# Design review: an antibody Fv against a Strongyloidea protein kinase domain-containing protein

Target, a protein kinase domain-containing protein from Strongyloidea, possibly a single domain of it: MKLPIKWLAPETITTFTFSLKTDVFSFGVMVYEIFADGAEPWDGQTNAEVKVAVTEGKCLTFPKCTPEKLRKFFIQRVFAKNPALRATMAEVRLHSA

Starting Fv, with residues numbered sequentially along each chain: VH: EVQLQESGAELMKPGASVKISCKATGYTDTVYDIEWIKQRPGHSLEWIGEIWVGVPHIYYNEKVKGKVTFTADASSNTAYMQLSSLTSEDSAVYYCARDEDGLAYWGQGTTLTVSS VL: DIELTQSPATLSVTPGDSVSLSCRASQSVDKYLHWYQQKSHESPRLLIKYTSTLESGIPSRFSGSGSGTDFTLSINSVETEDFGVYFCQQHYRNPVTFGGGTKLDIK

The two are predicted to dock like this:
Amino acid sequence: MKLPIKWLAPETITTFTFSLKTDVFSFGVMVYEIFADGAEPWDGQTNAEVKVAVTEGKCLTFPKCTPEKLRKFFIQRVFAKNPALRATMAEVRLHSA
Amino acid sequence: EVQLQESGAELMKPGASVKISCKATGYTDTVYDIEWIKQRPGHSLEWIGEIWVGVPHIYYNEKVKGKVTFTADASSNTAYMQLSSLTSEDSAVYYCARDEDGLAYWGQGTTLTVSS
Amino acid sequence: DIELTQSPATLSVTPGDSVSLSCRASQSVDKYLHWYQQKSHESPRLLIKYTSTLESGIPSRFSGSGSGTDFTLSINSVETEDFGVYFCQQHYRNPVTFGGGTKLDIK
């Protein structure tokens, strides 16, 4: 079975953890795809490279056309490495309003 | 109000390295980006890339890969750009800027002169 | 990379004239096009964001229009403080790119 590494939260990669918080992370990757006109996340990188980057706390940076408030929210709260600091889906909905 | 203060002008020899700083003041955000822009005399502006302060995220323009290294110190609200293996093509004014739905805040620019 | 082509390269005008500066993108940038002014020995100054929205503190004689690939910066009744170089910038995709600039000179 192939894991969709480029869409996974860091704790899913490292400890096989699945939760509402990992859903928030993966949702953020899907929103990235929308703003990037369907571009593959981490384009040009291997799954091994992405595993290292994500577990070190690096994340996707949204395209410049993304409203700055939303870019900040995603990088700070949606893609947070620590799931305790990561936003809930309710918080994501509130910031998108 | 946001202000960006860059380090002073540099006169360097070919082959050397230089590190330019950009200190941000007037921020309440703990996570933000700093954009770096190059301008050679009589030329347009060239985007070098961005570094996020507060998170480990960097994007380099492909045209400058291998030339430029971004770092940041979140505790001092300072971003750094290091240029290596300097040539005369690196002689330019280097700006840092803040993206707030457009580059609304700019440093005063750092003039780098590379001469033999 | 999205290339931005500005024309003309230089405009020589008398204060009081009205001018239009062109910026053409190699592919659509929708409305994500900004305009900057740069005076000699100064940092660029944001004038217009998102094609047509004036930045706070910018005089109303400046305006922007267009969409997709063709954009225009207009200055009604140029003042002496307006001389300098004007750049367009796409704010759509990395790498961020700028036009080559239009120099507005006194005739």

All structures and binding outcomes here were computed by structure prediction, and none was measured in an assay.

## Candidate 1

Light-chain Tyr32→Gln replaced a CDR-L1 ring that rested against the target's Cys65. The substitution was predicted to impair binding severely, and the model could no longer place the antibody reliably. Flexible, polar glutamine probably could not supply the broad packing face that tyrosine offered this target loop.

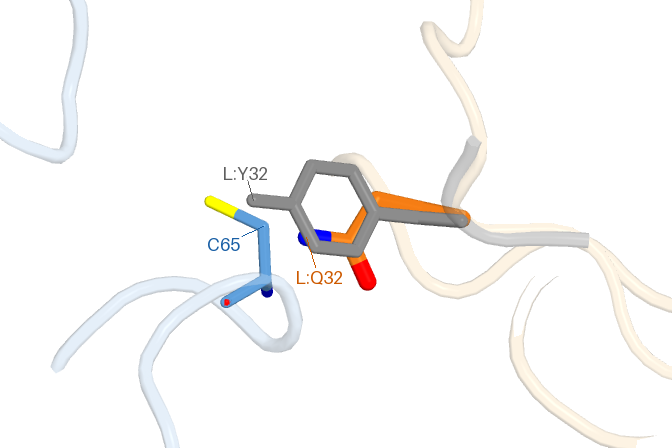
Light-chain Tyr32→Gln, overlaid on the earlier pose near target Cys65, with the old side chain gray, the new one orange and target residues blue. In every panel, a dashed line is a polar contact in that particular model; the text follows the consensus of the predictions, so the two can differ.

## Candidate 2

Heavy-chain Glu50→Thr removed salt bridges to target Lys64 and Arg71, heavy-chain Asp101→Phe replaced a backbone hydrogen bond partner of target Glu68, and light-chain Tyr32→Ile altered the Cys65 contact. The candidate scored far below the incumbent, with no trustworthy binding mode. Lost charge pairing and the missing tyrosine were both plausible causes.

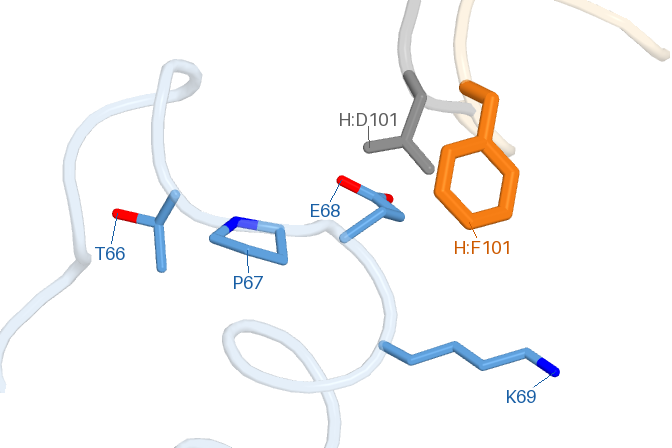
Heavy-chain Asp101→Phe beside target Thr66, Pro67, Glu68 and Lys69.

## Candidate 3

Heavy-chain Trp52→Tyr changed a CDR-H2 residue lying against Arg71, Lys72 and Ile75 on a target helix. The calculation favored it, and it became the incumbent. Tyr52 kept the Ile75 packing and hydrogen-bonded to Arg71, while heavy-chain His57 gained a hydrogen bond to target Thr61. A smaller ring with a polar tip may have suited this partly greasy, partly charged surface.

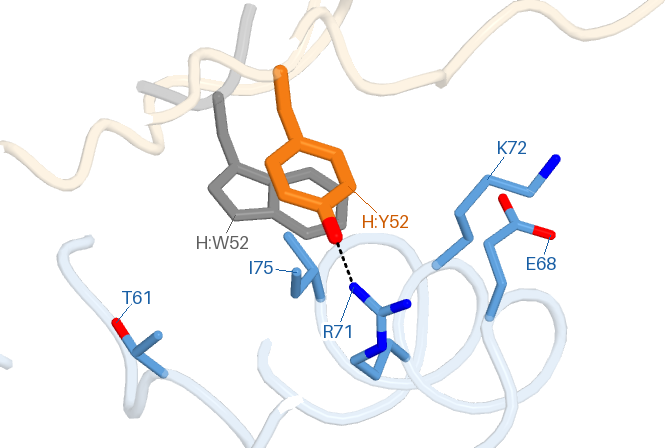
Heavy-chain Trp52→Tyr among target Thr61, Glu68, Arg71, Lys72 and Ile75.

## Candidate 4

Heavy-chain His57→Asn replaced a CDR-H2 residue that touched target Cys59, Thr61 and Ile75 and hydrogen-bonded to Thr61. It scored level with the incumbent and was not kept. Asn57 instead leaned on target Lys58 and hydrogen-bonded to the Cys59 backbone, apparently an even trade.

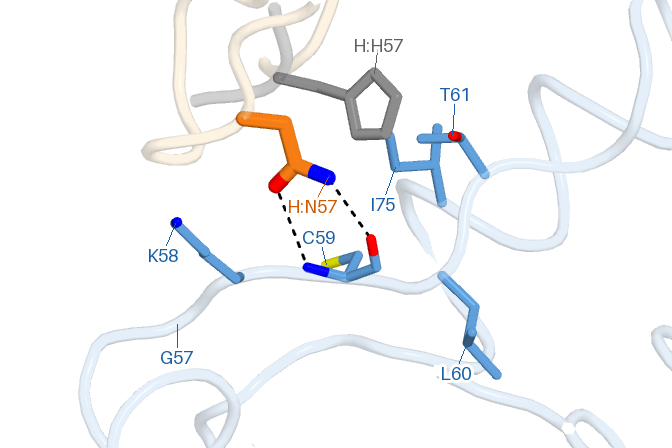
Heavy-chain His57→Asn near target Lys58, Cys59, Thr61 and Ile75.

## Candidate 5

Heavy-chain Asp99→Glu lengthened a CDR-H3 acid paired with target Lys64 and Arg71. Light-chain His91→Phe changed a CDR-L3 residue that lay against Lys64 and hydrogen-bonded to Cys65, backbone to backbone. Predicted binding was essentially unchanged, and the incumbent stayed. Glu99 preserved the salt bridges and Phe91 added packing on Cys65, but hydrogen bonds lost elsewhere may have offset that gain.

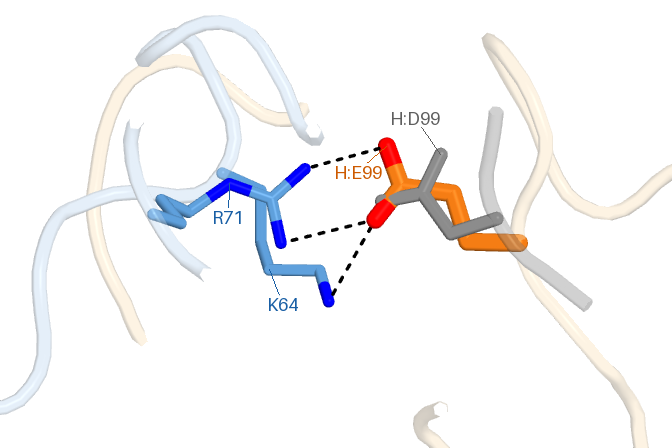
Heavy-chain Asp99→Glu with target Lys64 and Arg71.

## Candidate 6

Heavy-chain Val55→Gly removed packing against target Ile75 and Gln76, and heavy-chain Asp101→Arg reversed the charge beside target Glu68. Light-chain Arg93→Met replaced a residue that paired with target Asp37 and touched Phe35 and Pro63. The candidate underperformed badly in silico, leaving its placement uncertain. Giving up both hydrophobic contact and a salt bridge may have outweighed any attraction between Arg101 and Glu68.

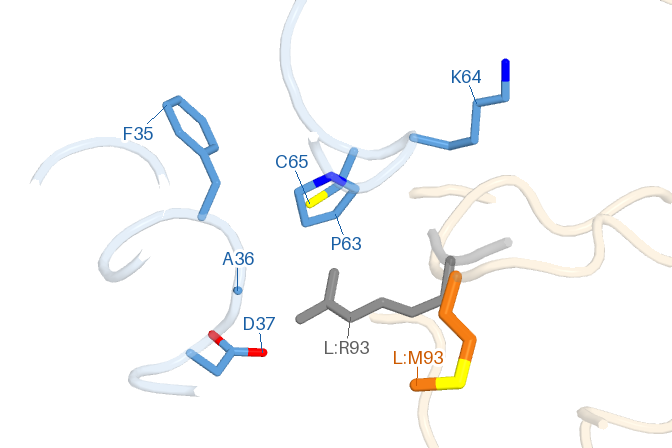
Light-chain Arg93→Met, overlaid on the earlier pose near target Phe35, Asp37 and Pro63.

## Candidate 7

Heavy-chain Asp101→Gly removed the side chain contacting target Glu68, alongside light-chain His91→Phe at target Lys64 and Cys65. The calculation had no real preference, so the incumbent stood. Gly101 made no persistent contact, and Phe91 again covered Cys65. The aspartate seemed dispensable here, perhaps because it had placed one acid beside another.

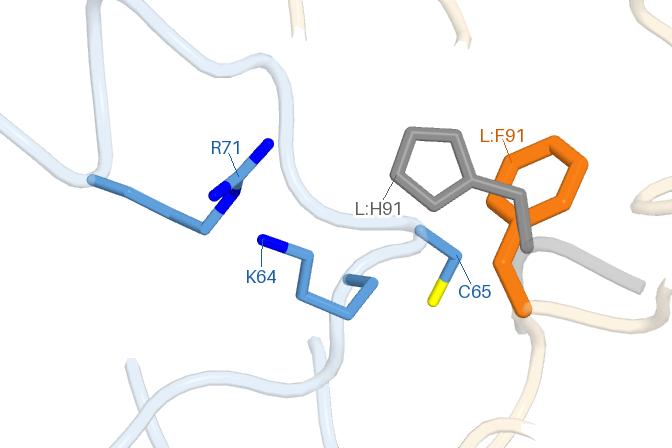
Light-chain His91→Phe near target Lys64, Cys65 and Arg71.

## Candidate 8

Light-chain Tyr92→Phe, Arg93→Asn and Asn94→Ile rewrote a stretch of CDR-L3. Tyr92 had bonded to target Asp37 and the Lys64–Cys65 backbone, Arg93 had paired with Asp37, and Asn94 had touched Lys64. The result was greatly inferior by the score, and no dependable complex emerged. Removing the hydroxyl and the positive charge together probably left Asp37 without a partner.

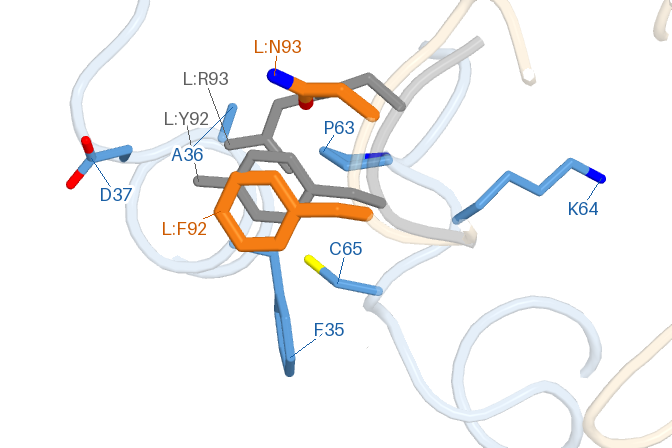
Light-chain Tyr92→Phe and Arg93→Asn near target Asp37, Pro63, Lys64 and Cys65.

## Candidate 9

Heavy-chain Asp29→Ala removed a CDR-H1 salt bridge to target Lys72, while heavy-chain Arg98→Lys exchanged a positive residue near that same lysine. The pair scored below the incumbent. Ala29 lost touch with the target, and Lys98 still sat near Lys72. An attraction had gone while a repulsion remained, which likely explained the decline.

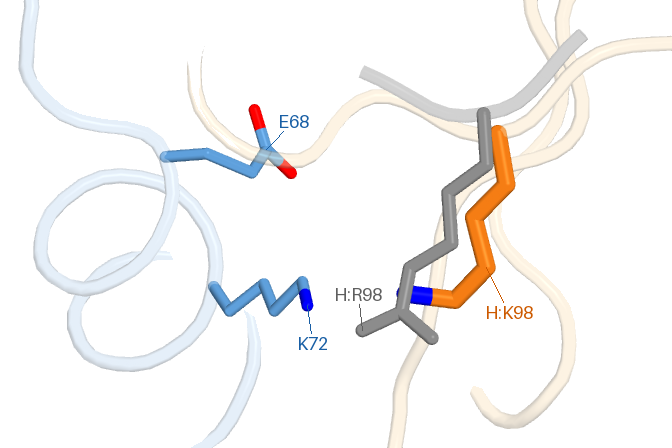
Heavy-chain Arg98→Lys near target Glu68 and Lys72.

## Candidate 10

Heavy-chain Tyr52→His altered the contact with target Arg71 and Ile75, and light-chain Tyr92→His altered that with Asp37, Lys64 and Cys65. The calculation strongly disfavored the pair and found no convincing pose. Histidine's shorter ring may have failed to reach the tyrosines' partners, though either substitution could have been responsible.

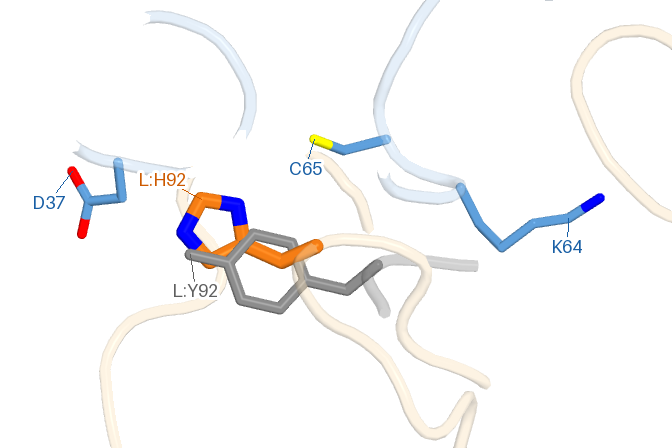
Light-chain Tyr92→His near target Asp37, Lys64 and Cys65.

## Candidate 11

Heavy-chain Asp33→Pro removed an acid near target Glu68, heavy-chain Asp99→Ile removed the acid paired with Lys64 and Arg71, and light-chain Arg93→Tyr removed the base paired with Asp37. These were predicted to impair binding sharply, and the docking became unreliable. Any relief of repulsion was probably small beside the lost salt bridges, and proline may also have distorted CDR-H1.

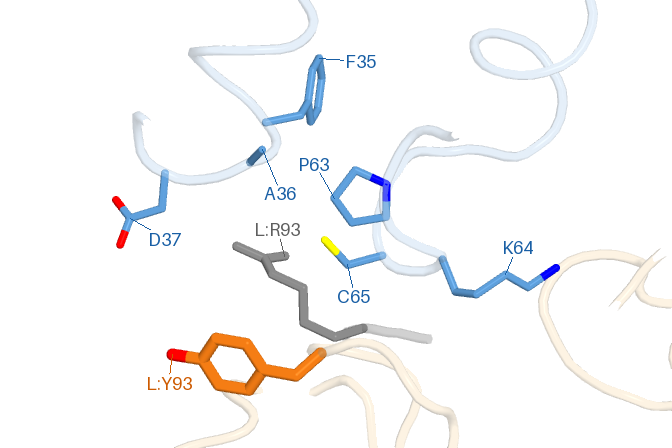
Light-chain Arg93→Tyr near target Phe35, Asp37 and Pro63.

## Candidate 12

Light-chain His91→Phe, at the contact with target Lys64 and Cys65, was now tested alone. It tied with the incumbent and was not adopted. Phe91 kept the backbone hydrogen bond and added Cys65 packing, while Lys64 switched partners from heavy-chain Asp99 to Asp33. The tie suggested that Glu99 and Gly101 had also been roughly neutral in candidates 5 and 7.

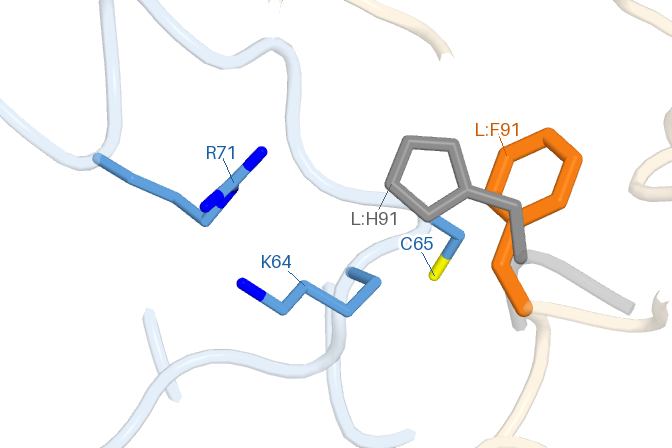
Light-chain His91→Phe with target Lys64, Cys65 and Arg71.

## Candidate 13

Heavy-chain Tyr59→Arg replaced a CDR-H2 ring resting on target Thr61. It underperformed the incumbent in silico. Arg59 only grazed Thr61, and light-chain Tyr92 lost its backbone bonds to Lys64 and Cys65. A flexible cation was probably a poor substitute for a flat ring beside this lysine-bearing target loop.

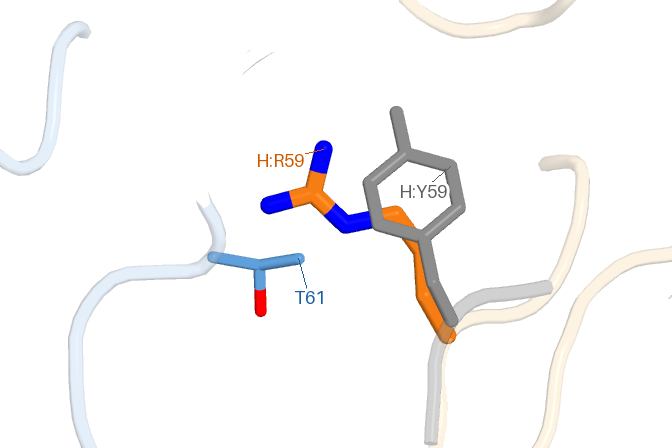
Heavy-chain Tyr59→Arg beside target Thr61.

## Candidate 14

Heavy-chain His57→Asn and Asp99→Glu were combined with light-chain His91→Phe. The old residues had contacted target Cys59, Thr61 and Ile75; Lys64 and Arg71; and Lys64 and Cys65, respectively. Together they were superior by the score, and all were carried forward.

The antibody shifted on the target. Asn57 met Lys58 and the Cys59 backbone, Glu99 paired with Arg71 but approached Glu68, and Phe91 covered Lys64 and Cys65. Heavy-chain Asp29 also hydrogen-bonded to target Gln76. Since these substitutions had made no difference in smaller sets, the gain likely arose from their joint fit in the new pose.

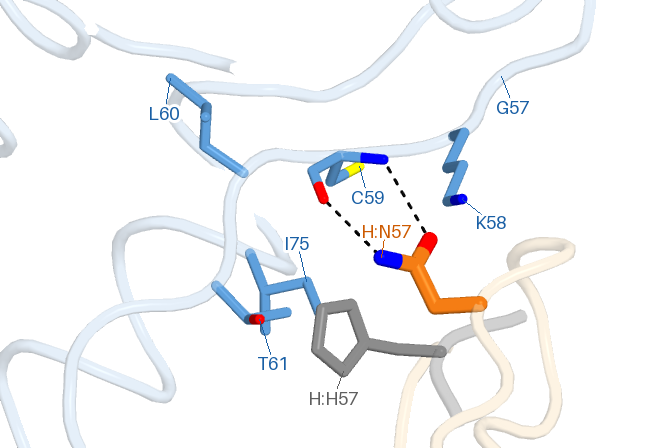
Heavy-chain His57→Asn near target Lys58, Cys59, Thr61 and Ile75.

## Candidate 15

Heavy-chain Tyr52→His shortened a ring that now spanned target Thr61 and Ile75, and light-chain Tyr92→Phe changed one that only brushed Cys65. The calculation disfavored the candidate. His52 kept Ile75 but lost Thr61, whereas Phe92 remained peripheral. The lost packing was the likelier cause, although neither substitution was tested alone.

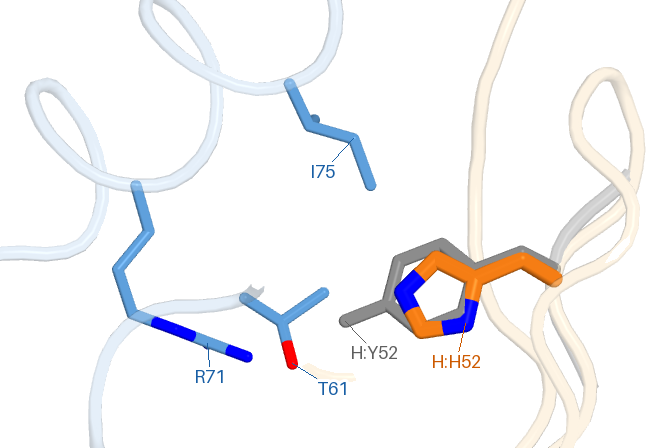
Heavy-chain Tyr52→His near target Thr61, Arg71 and Ile75.

## Candidate 16

Heavy-chain Glu35→Pro removed a salt bridge to target Lys64, and light-chain Asn94→Glu put an acid where asparagine had just skimmed that lysine. The pair was predicted to improve binding and became the incumbent. Pro35 made no lasting target contact, while Glu94 packed against Lys64. Moving the negative charge may have suited the lysine, but no new salt bridge appeared, and the contacts did not fully explain the gain.

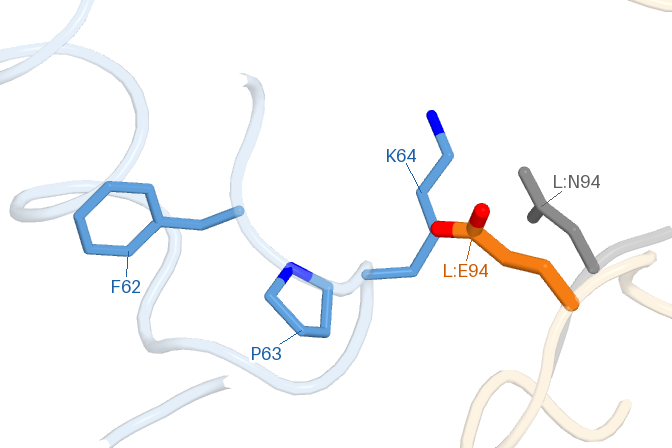
Light-chain Asn94→Glu beside target Phe62, Pro63 and Lys64.

## Candidate 17

Heavy-chain Asp29→Gln changed a hydrogen bond partner of target Gln76, and light-chain Phe91→Ser removed the ring covering Lys64 and Cys65. The candidate scored below the incumbent. Both new residues made only glancing contact, and heavy-chain Glu100 lost its salt bridge to target Lys72. Serine was probably too small, though the substitution at position 29 may have contributed too.

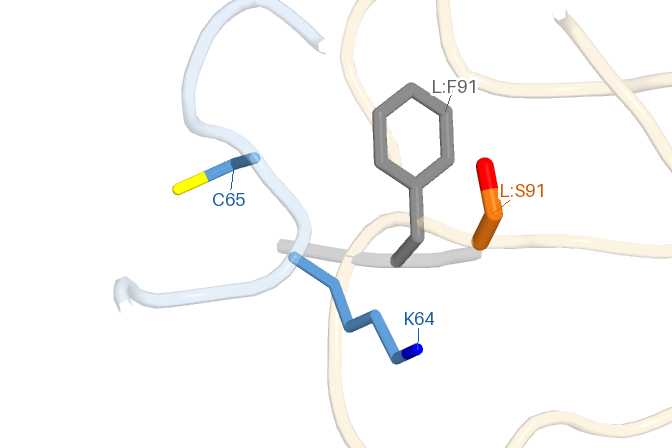
Light-chain Phe91→Ser near target Lys64 and Cys65.

## The best design

Candidate 16 was the best overall and scored far above the start, with a confidently modelled interface. It carried heavy-chain Glu35→Pro, Trp52→Tyr, His57→Asn and Asp99→Glu, plus light-chain His91→Phe and Asn94→Glu.

Final sequence: VH: EVQLQESGAELMKPGASVKISCKATGYTDTVYDIPWIKQRPGHSLEWIGEIYVGVPNIYYNEKVKGKVTFTADASSNTAYMQLSSLTSEDSAVYYCAREEDGLAYWGQGTTLTVSS VL: DIELTQSPATLSVTPGDSVSLSCRASQSVDKYLHWYQQKSHESPRLLIKYTSTLESGIPSRFSGSGSGTDFTLSINSVETEDFGVYFCQQFYREPVTFGGGTKLDIK

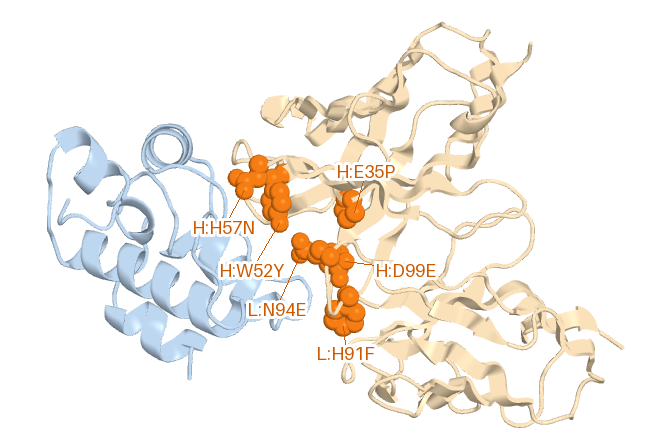
The final complex, with the target pale blue, the binder pale orange and side chains that differ from the start as orange spheres.

## What this target wants from a binder

The predictions favored aromatic cover on the target's Lys58–Cys65 loop and neighboring Ile75. Light-chain Tyr32 lay against Cys65, heavy-chain Tyr59 against Thr61, and heavy-chain Tyr52 across Thr61 and Ile75. Single substitutions supported tyrosine at all these positions. Light-chain Phe91 on Lys64 and Cys65, and a small polar Asn57 on the heavy chain bonding to the Cys59 backbone, were favored only when combined with heavy-chain Glu99.

The preferred charge pattern placed heavy-chain Glu50 and light-chain Glu94 at target Lys64, heavy-chain Glu100 at Lys72, and light-chain Arg93 at Asp37. Heavy-chain Asp29 supplied a short hydrogen-bonding side chain for Gln76. Not every acid was needed, since heavy-chain Asp101 and Glu35 could each be replaced in the right company.

The calculations argued against trading light-chain Tyr32 or heavy-chain Tyr59 for flexible polar residues, and against histidine at heavy-chain 52. Candidates that removed heavy-chain Asp29, Glu50, the acid at 99 or light-chain Arg93 also scored lower, though each carried other substitutions, so those positions warrant caution without being individually established.